User: The target is a MazG-like NTP pyrophosphohydrolase domain protein from Archaeoglobus: MDYSQLAEKFIKEMYAKYMKRVNKPGNTPQPWYDFPREQLLSRLFEEIEELRGAVDKGDDENLKDELLDVANFCMYLWGKLTYLG

The starting binder is an antibody Fv: VH: EVQLQESGPSLVKPSQTLSLTCSVTGDLVDSDRWSWIRKFPGNKLEYMGYINYKGYPYYHPSLKSRISITRDTSKNQHYLQLSSVTTEDTATYYCANRDGDYWGEGTLVTVSA VL: DIVLTQSPATLSVTPGDSVSLSCRASQSVFAFLHWYQQKSHESPRLLIKYANQRSSGIPSRFSGSGSGTDFTLSINSVETEDFGMYFCQQVKTSLRTFGGGTKLEIK

Here is the predicted structure of the unmutated complex.
Amino acid sequence: MDYSQLAEKFIKEMYAKYMKRVNKPGNTPQPWYDFPREQLLSRLFEEIEELRGAVDKGDDENLKDELLDVANFCMYLWGKLTYLG
Amino acid sequence: EVQLQESGPSLVKPSQTLSLTCSVTGDLVDSDRWSWIRKFPGNKLEYMGYINYKGYPYYHPSLKSRISITRDTSKNQHYLQLSSVTTEDTATYYCANRDGDYWGEGTLVTVSA
Amino acid sequence: DIVLTQSPATLSVTPGDSVSLSCRASQSVFAFLHWYQQKSHESPRLLIKYANQRSSGIPSRFSGSGSGTDFTLSINSVETEDFGMYFCQQVKTSLRTFGGGTKLEIK
Repeated sequence: MDYSQLAEKFIKEMYAKYMKRVNKPGNTPQPWYDFPREQLLSRLFEEIEELRGAVDKGDDENLKDELLDVANFCMYLWGKLTYLG
Repeated sequence: EVQLQESGPSLVKPSQTLSLTCSVTGDLVDSDRWSWIRKFPGNKLEYMGYINYKGYPYYHPSLKSRISITRDTSKNQHYLQLSSVTTEDTATYYCANRDGDYWGEGTLVTVSA
Repeated sequence: DIVLTQSPATLSVTPGDSVSLSCRASQSVFAFLHWYQQKSHESPRLLIKYANQRSSGIPSRFSGSGSGTDFTLSINSVETEDFGMYFCQQVKTSLRTFGGGTKLEIK
């Protein structure tokens, strides 16, 4: 499996996680537009704290899930900073 | 509209376990992070901890040995248990979502012999 | 631990006055600071998120400013319903520490 194949699989999982989140009441469908950058950054740090919790417990299934949340918030924040302001 | 309601005993004896329920309406308990906060006499607020979307709890280190936060998705409730209470645990207890947009009304719990 | 020091402890004003409440952090919290109002016999009400963003439904007479260690909540032309307690909360760390509060009371 090369870099491109791994990236395609990871992006698919990120999108599935994103879709679960936007289908819930009260959630924003476009966090990169709808959240201020400070809120995106705060939520990123929150997901990192929860990822650390999964590492501490040795819970690899939760760790994989938290990695997707971290990656999505990285992408939202990067997209906001790169294309939006 | 999201509404939160605390329930439980208003009086607990020292050394017992304080147990409170937060009932959630207008949202699902597995769709947000849910916190417990308490307000001591003298207006001091303390963040006790939260439970995340997946049911994993995160606690204030000073309470870690005595606190348990759990949930029941079928009843749409989350719970606080605080063991080995003393009179210093007398406070008004609130449940809230972690972002702070929704708060319960609060319930006064007195720890007294 | 991050300590938040609010000043003054009590502020006595007449309706129509404009006021500023201070919150100082023992270390930088960037812009990760919230402000709450709590009136007698009520739950806390989120006023300001992330130093300067009014929460939904909060009147424009409330505004927040600051970053790092020094933060201010401003109330332009205090109204009678504004009297009560005001708390800052840092949201940088999982401890989510609150300040000791400022009581806004009628003069």

How does it sit on the target?

Advisor: All structures and outcomes here are computed predictions, not measurements. HC and LC mark the binder's heavy and light chains, each numbered sequentially; unprefixed residues are the target's.

The heavy chain covers an acidic, largely helical surface. HC R33 forms salt bridges with E46, E47 and E50, and HC K54 with D65 and E66. HC Y50, HC N52 and HC Y58 gather around E50, while LC F32 rests against E38, L41, S42 and F45.

User: Statement: LC F32→L would impair recognition of the target. True?

Advisor: Not true; predicted recognition improves, making this the best design so far. The CDR-L1 leucine loses L41 but keeps E38, S42 and F45. LC F30 now reaches F45, and the LC V91 backbone hydrogen-bonds to S42, suggesting that a smaller hydrophobic side chain lets its neighbours settle closer.

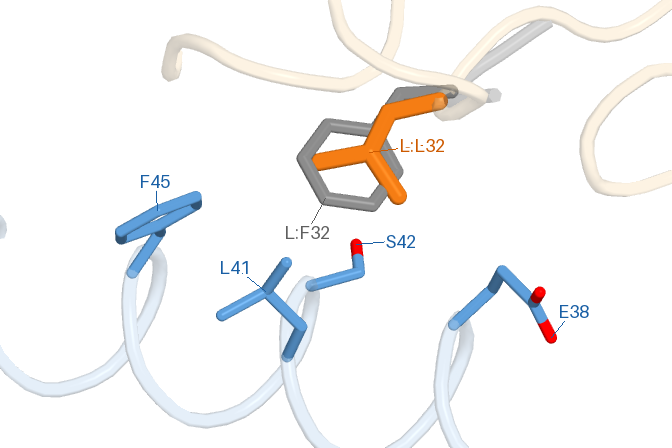
LC F32→L beside E38, L41, S42 and F45, with the old side chain gray, the new orange and target residues blue. Throughout, dashed lines are the polar contacts of just the one model drawn; only those that persist from model to model count as bonds in the text.

User: Can you tell me whether HC Y58→F + HC D99→E damages the interface?

Advisor: Yes, predicted binding suffers greatly. Beforehand, HC Y58 in CDR-H2 lies against E50 and HC D99 in CDR-H3 pairs with R43. Both changes are conservative, yet the mutant cannot be placed reliably, leaving no contacts to explain why.

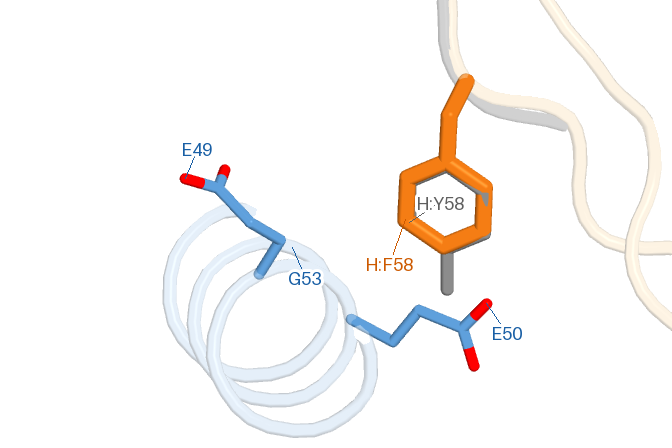
HC Y58→F with E49, E50 and G53.

User: Comment on whether HC Y58→F alone favours or disfavours binding.

Advisor: It disfavours predicted binding. The ring still meets E50, but HC Y53 loses a hydrogen bond to D69, so the missing hydroxyl may help position the loop. The milder decline suggests that HC D99→E added to the previous loss.

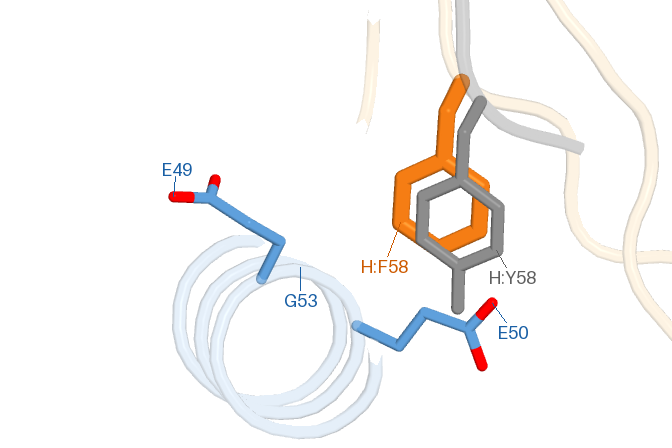
HC Y58→F near E49, E50 and G53.

User: Estimate whether LC T93→R improves, impairs, or maintains binding.

Advisor: It is expected to maintain binding, and is not kept. The CDR-L3 threonine has no stable contact, and arginine only grazes E49. LC R96 gains a salt bridge to E46, without evident benefit.

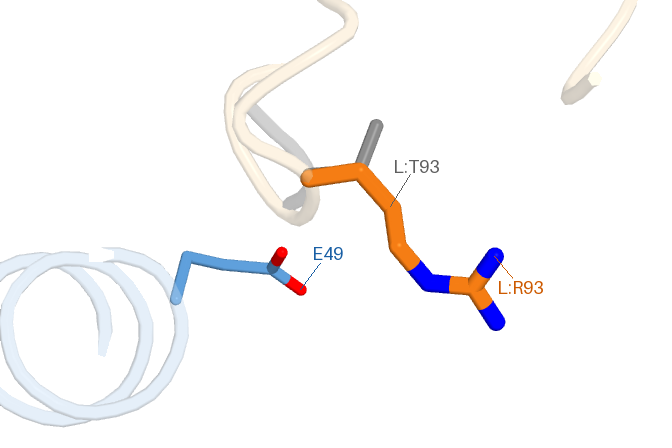
LC T93→R beside E49.

User: How's binding affected by HC R33→K + HC Y53→K?

Advisor: Negatively, as modelled. HC K33 in CDR-H1 preserves arginine's salt bridges. In CDR-H2, HC Y53 touches R21 and hydrogen-bonds to K17 and D69, whereas lysine merely brings positive charge near R21 and R43. Repulsion is plausible, though neither mutation is isolated.

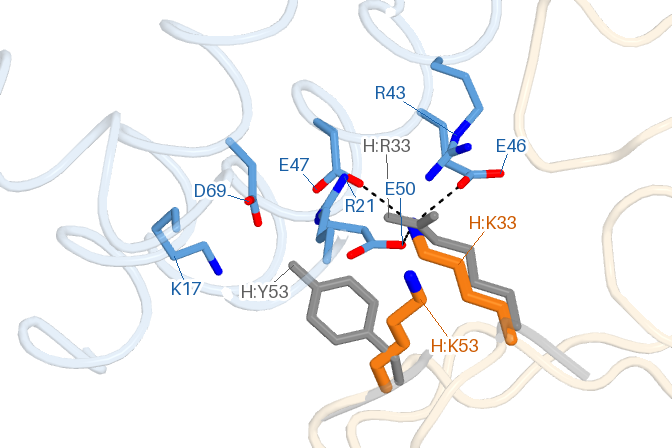
HC R33→K + HC Y53→K among K17, R21, R43, E46, E47, E50 and D69.

User: If HC Y56→L + LC S94→G were adopted, would it be worth keeping?

Advisor: No, predicted binding declines sharply, with no dependable pose. Leucine cannot reproduce the side-chain hydrogen bonding of HC Y56, which bonds to D59 and rests on N62 from CDR-H2. Glycine removes the CDR-L3 serine that touches E49. Either loss could matter.

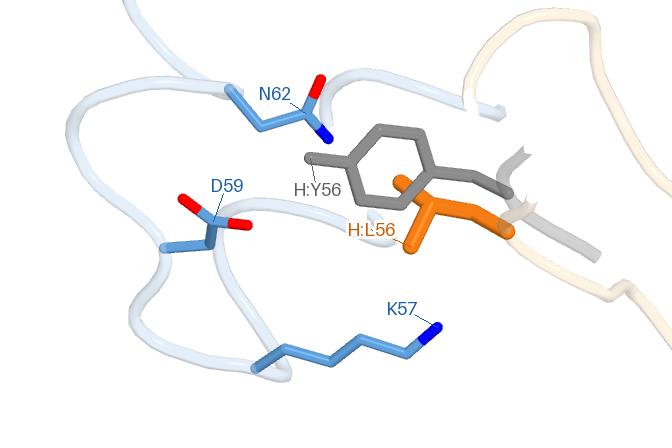
HC Y56→L with K57, D59 and N62.

User: Statement: HC S31→D + HC Y50→R would impair recognition. True?

Advisor: True, predicted recognition is severely impaired, and the binder's placement becomes uncertain. HC S31 in CDR-H1 has no lasting contact, while HC Y50 in CDR-H2 presses against E50 and hydrogen-bonds to it. Arginine suits that charge but perhaps not the space; the aspartate may also contribute.

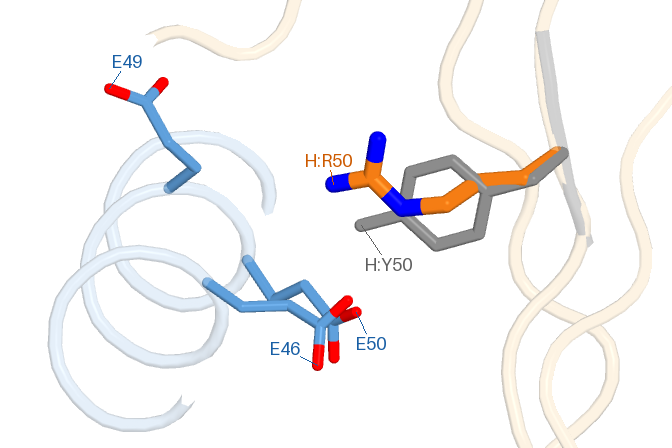
HC Y50→R laid onto the earlier design's pose, with E46, E49 and E50.

User: Would you be able to tell me whether HC K54→S damages the interface?

Advisor: Yes, computed binding suffers badly, and no reliable pose emerges. This CDR-H2 lysine bridges to D65 and E66 and hydrogen-bonds to N62. Serine lacks both the reach and the charge that this acidic patch appears to need.

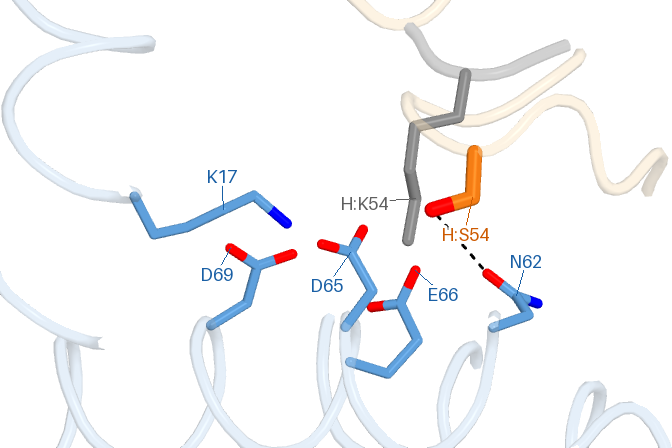
HC K54→S with K17, N62, D65, E66 and D69.

User: Does HC Y58→S favour or disfavour binding?

Advisor: It disfavours modelled binding. Serine gives up the contact with E50, and HC R33 loses its bridges to E47 and E50. Since phenylalanine also falls short, the position seems to prefer ring and hydroxyl together.

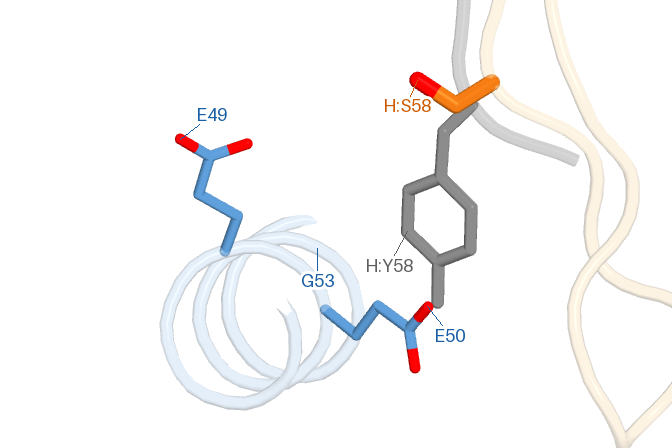
HC Y58→S with E49, E50 and G53.

User: Estimate whether HC R33→F improves, impairs, or maintains binding.

Advisor: It is predicted to impair binding greatly. The mutant has no trustworthy pose, but an uncharged ring cannot replace arginine's salt bridges to E46, E47 and E50, and probably fits poorly among carboxylates.

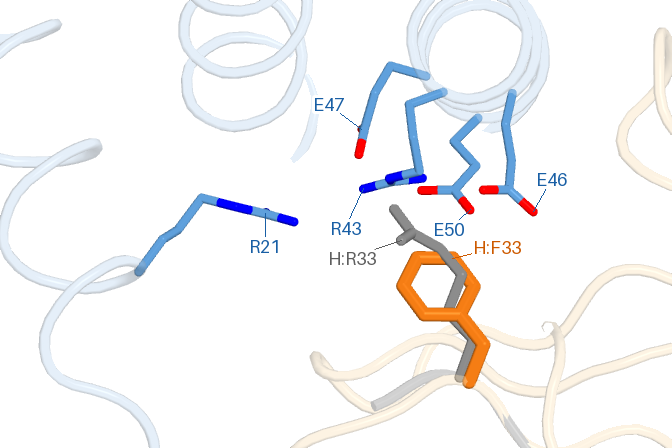
HC R33→F with R21, R43, E46, E47 and E50.

User: How's binding affected by HC Y53→Q + HC Y58→S?

Advisor: Very negatively, in the prediction. Glutamine trades K17, R21 and D69 for a faint touch on K24, while serine again lets go of E50. The drop exceeds that of HC Y58→S alone, so glutamine seems to add harm in this pairing.

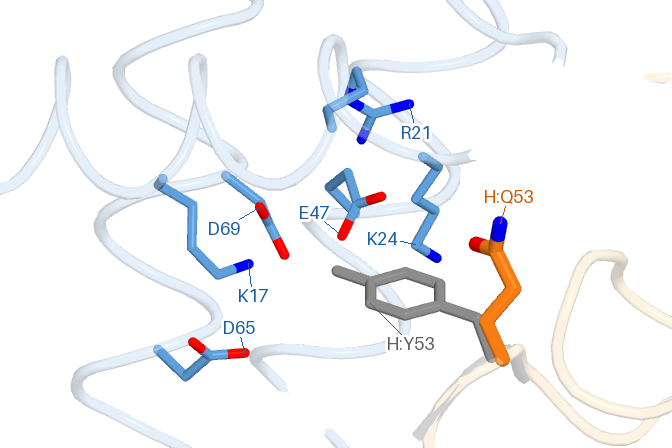
HC Y53→Q with K17, R21, K24 and D69.

User: If HC R33→N were adopted, would it be worth keeping?

Advisor: No, expected binding declines. Asparagine only brushes R43 and E46, with none of arginine's salt bridges, and HC D99 loses its bridge to R43. As with phenylalanine, the missing charge may be responsible, though a small polar group costs less.

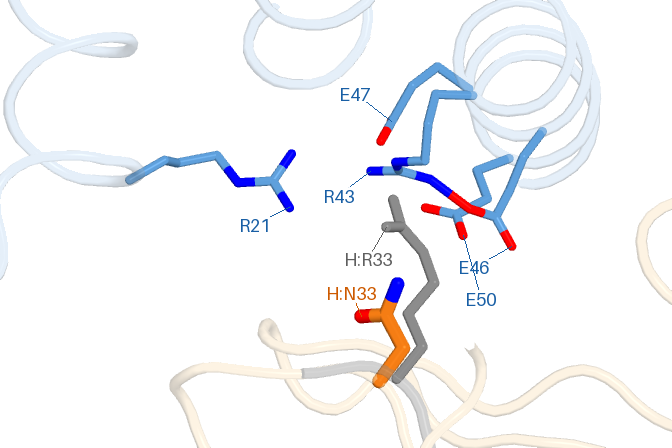
HC R33→N with R43, E46, E47 and E50.

User: Statement: HC K54→L + HC Y56→Q would impair recognition. True?

Advisor: True, predicted recognition falls steeply, leaving the pose unresolved. The pair replaces the lysine bridging D65 and E66 and the tyrosine meeting D59 and N62. Given HC K54→S, losing the charge may suffice, but glutamine's share is unknown.

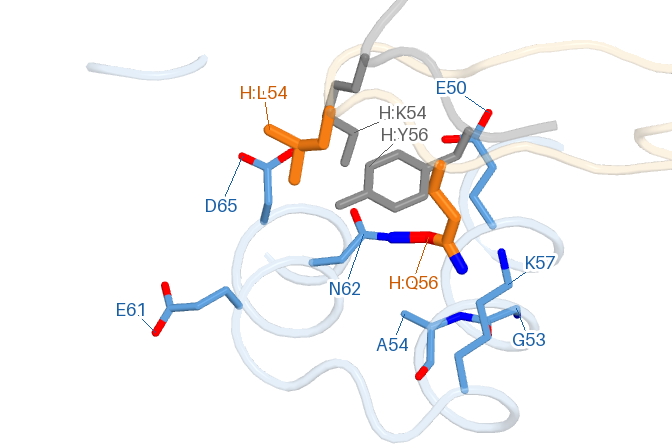
HC K54→L + HC Y56→Q with K57, E61, N62 and D65.

User: Can you tell me whether HC Y50→W + HC Y56→P damages the interface?

Advisor: Yes, modelled binding suffers heavily. The tyrosines hydrogen-bond to E50 and D59, respectively. Tryptophan might crowd E50 and proline might distort CDR-H2, but without a credible pose both remain guesses.

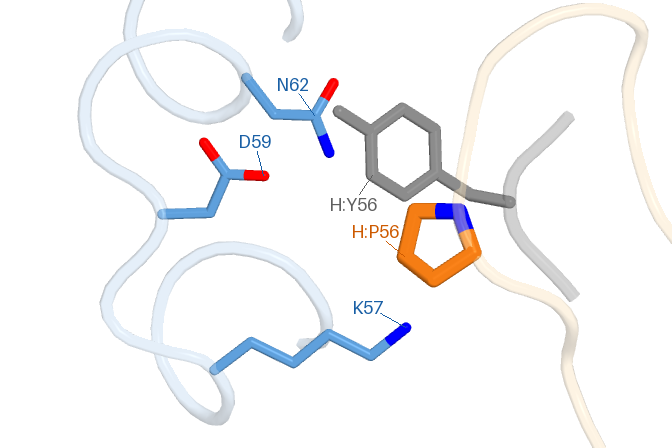
HC Y56→P laid onto the earlier design's pose, with K57, D59 and N62.

User: Comment on whether HC S31→N + HC Y56→N + HC R98→Q favours or disfavours binding.

Advisor: It favours predicted binding, and all three join LC F32→L in the best design so far. Unlike serine, HC N31 rests against K24 and hydrogen-bonds to it. HC N56 loses D59 and skims N62, while HC Q98 in CDR-H3 exchanges a salt bridge with E46 for a light touch. Meanwhile HC K54 gains a bridge to D69. The gains apparently outweigh the losses, but no single mutation can be credited.

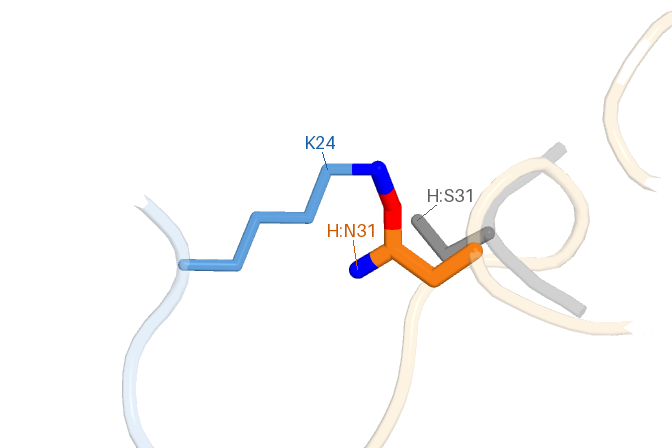
HC S31→N beside K24.

User: Estimate whether HC Y53→E + LC T93→R improves, impairs, or maintains binding.

Advisor: It is predicted to improve binding, and both are kept. LC R93 lies against E49, which threonine only grazes, though it also nears the like-charged R52. HC E53 loses R21 and D69 and approaches the acidic E47, while HC R33 keeps its bridge to E46 but not those to E47 and E50. These contacts do not readily explain the gain. LC T93→R alone was neutral in an earlier background, so credit stays with the pair.

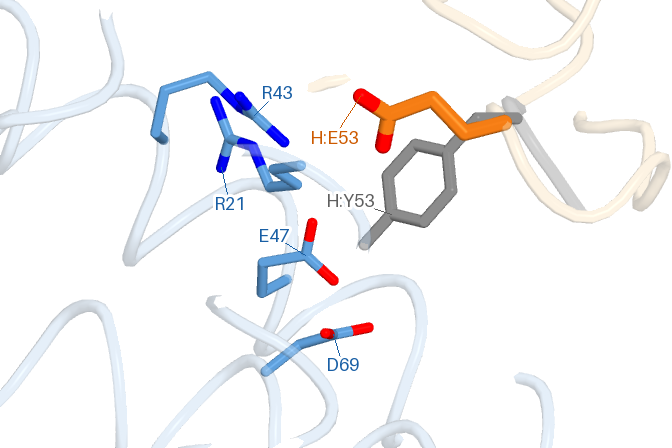
HC Y53→E with R21, R43, E47 and D69.

User: Which design is best overall?

Advisor: The one carrying HC S31→N + HC Y53→E + HC Y56→N + HC R98→Q + LC F32→L + LC T93→R. Its predicted binding is far better than the starting design's, and its interface is confidently modelled.

Its sequence is: VH: EVQLQESGPSLVKPSQTLSLTCSVTGDLVDNDRWSWIRKFPGNKLEYMGYINEKGNPYYHPSLKSRISITRDTSKNQHYLQLSSVTTEDTATYYCANQDGDYWGEGTLVTVSA VL: DIVLTQSPATLSVTPGDSVSLSCRASQSVFALLHWYQQKSHESPRLLIKYANQRSSGIPSRFSGSGSGTDFTLSINSVETEDFGMYFCQQVKRSLRTFGGGTKLEIK

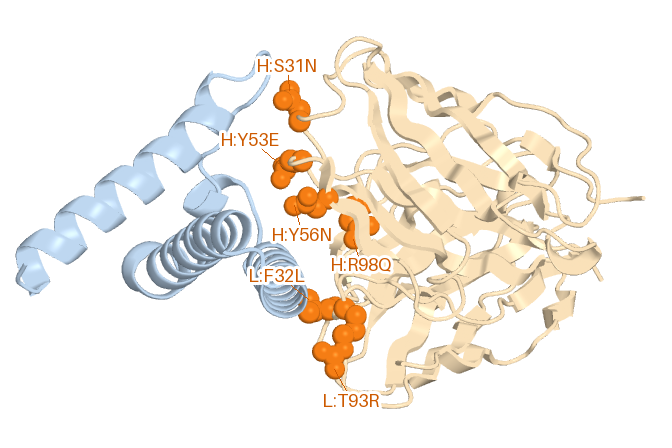
The final complex, with the target pale blue, the binder pale orange and changed side chains as orange spheres.

User: What does this target want from a binder?

Advisor: The predictions favour long, positive side chains at its acidic patches: HC K54 facing D65, E66 and D69, and HC R33 facing E46. Around E50, they favour keeping the tyrosines HC Y50 and HC Y58 alongside the hydrogen-bonding HC N52. Near L41 and F45, the hydrophobic LC L32 does better than phenylalanine.

In combination, they also favour amides at HC N31, HC N56 and HC Q98, facing K24, N62 and E46, and the pair of HC E53 and LC R93.

They argue against neutral replacements for HC R33 or HC K54 and against trimming HC Y58. Changing HC Y50 or HC D99, or putting lysine near R21 and R43, also looks risky, although that evidence comes only from combined mutations.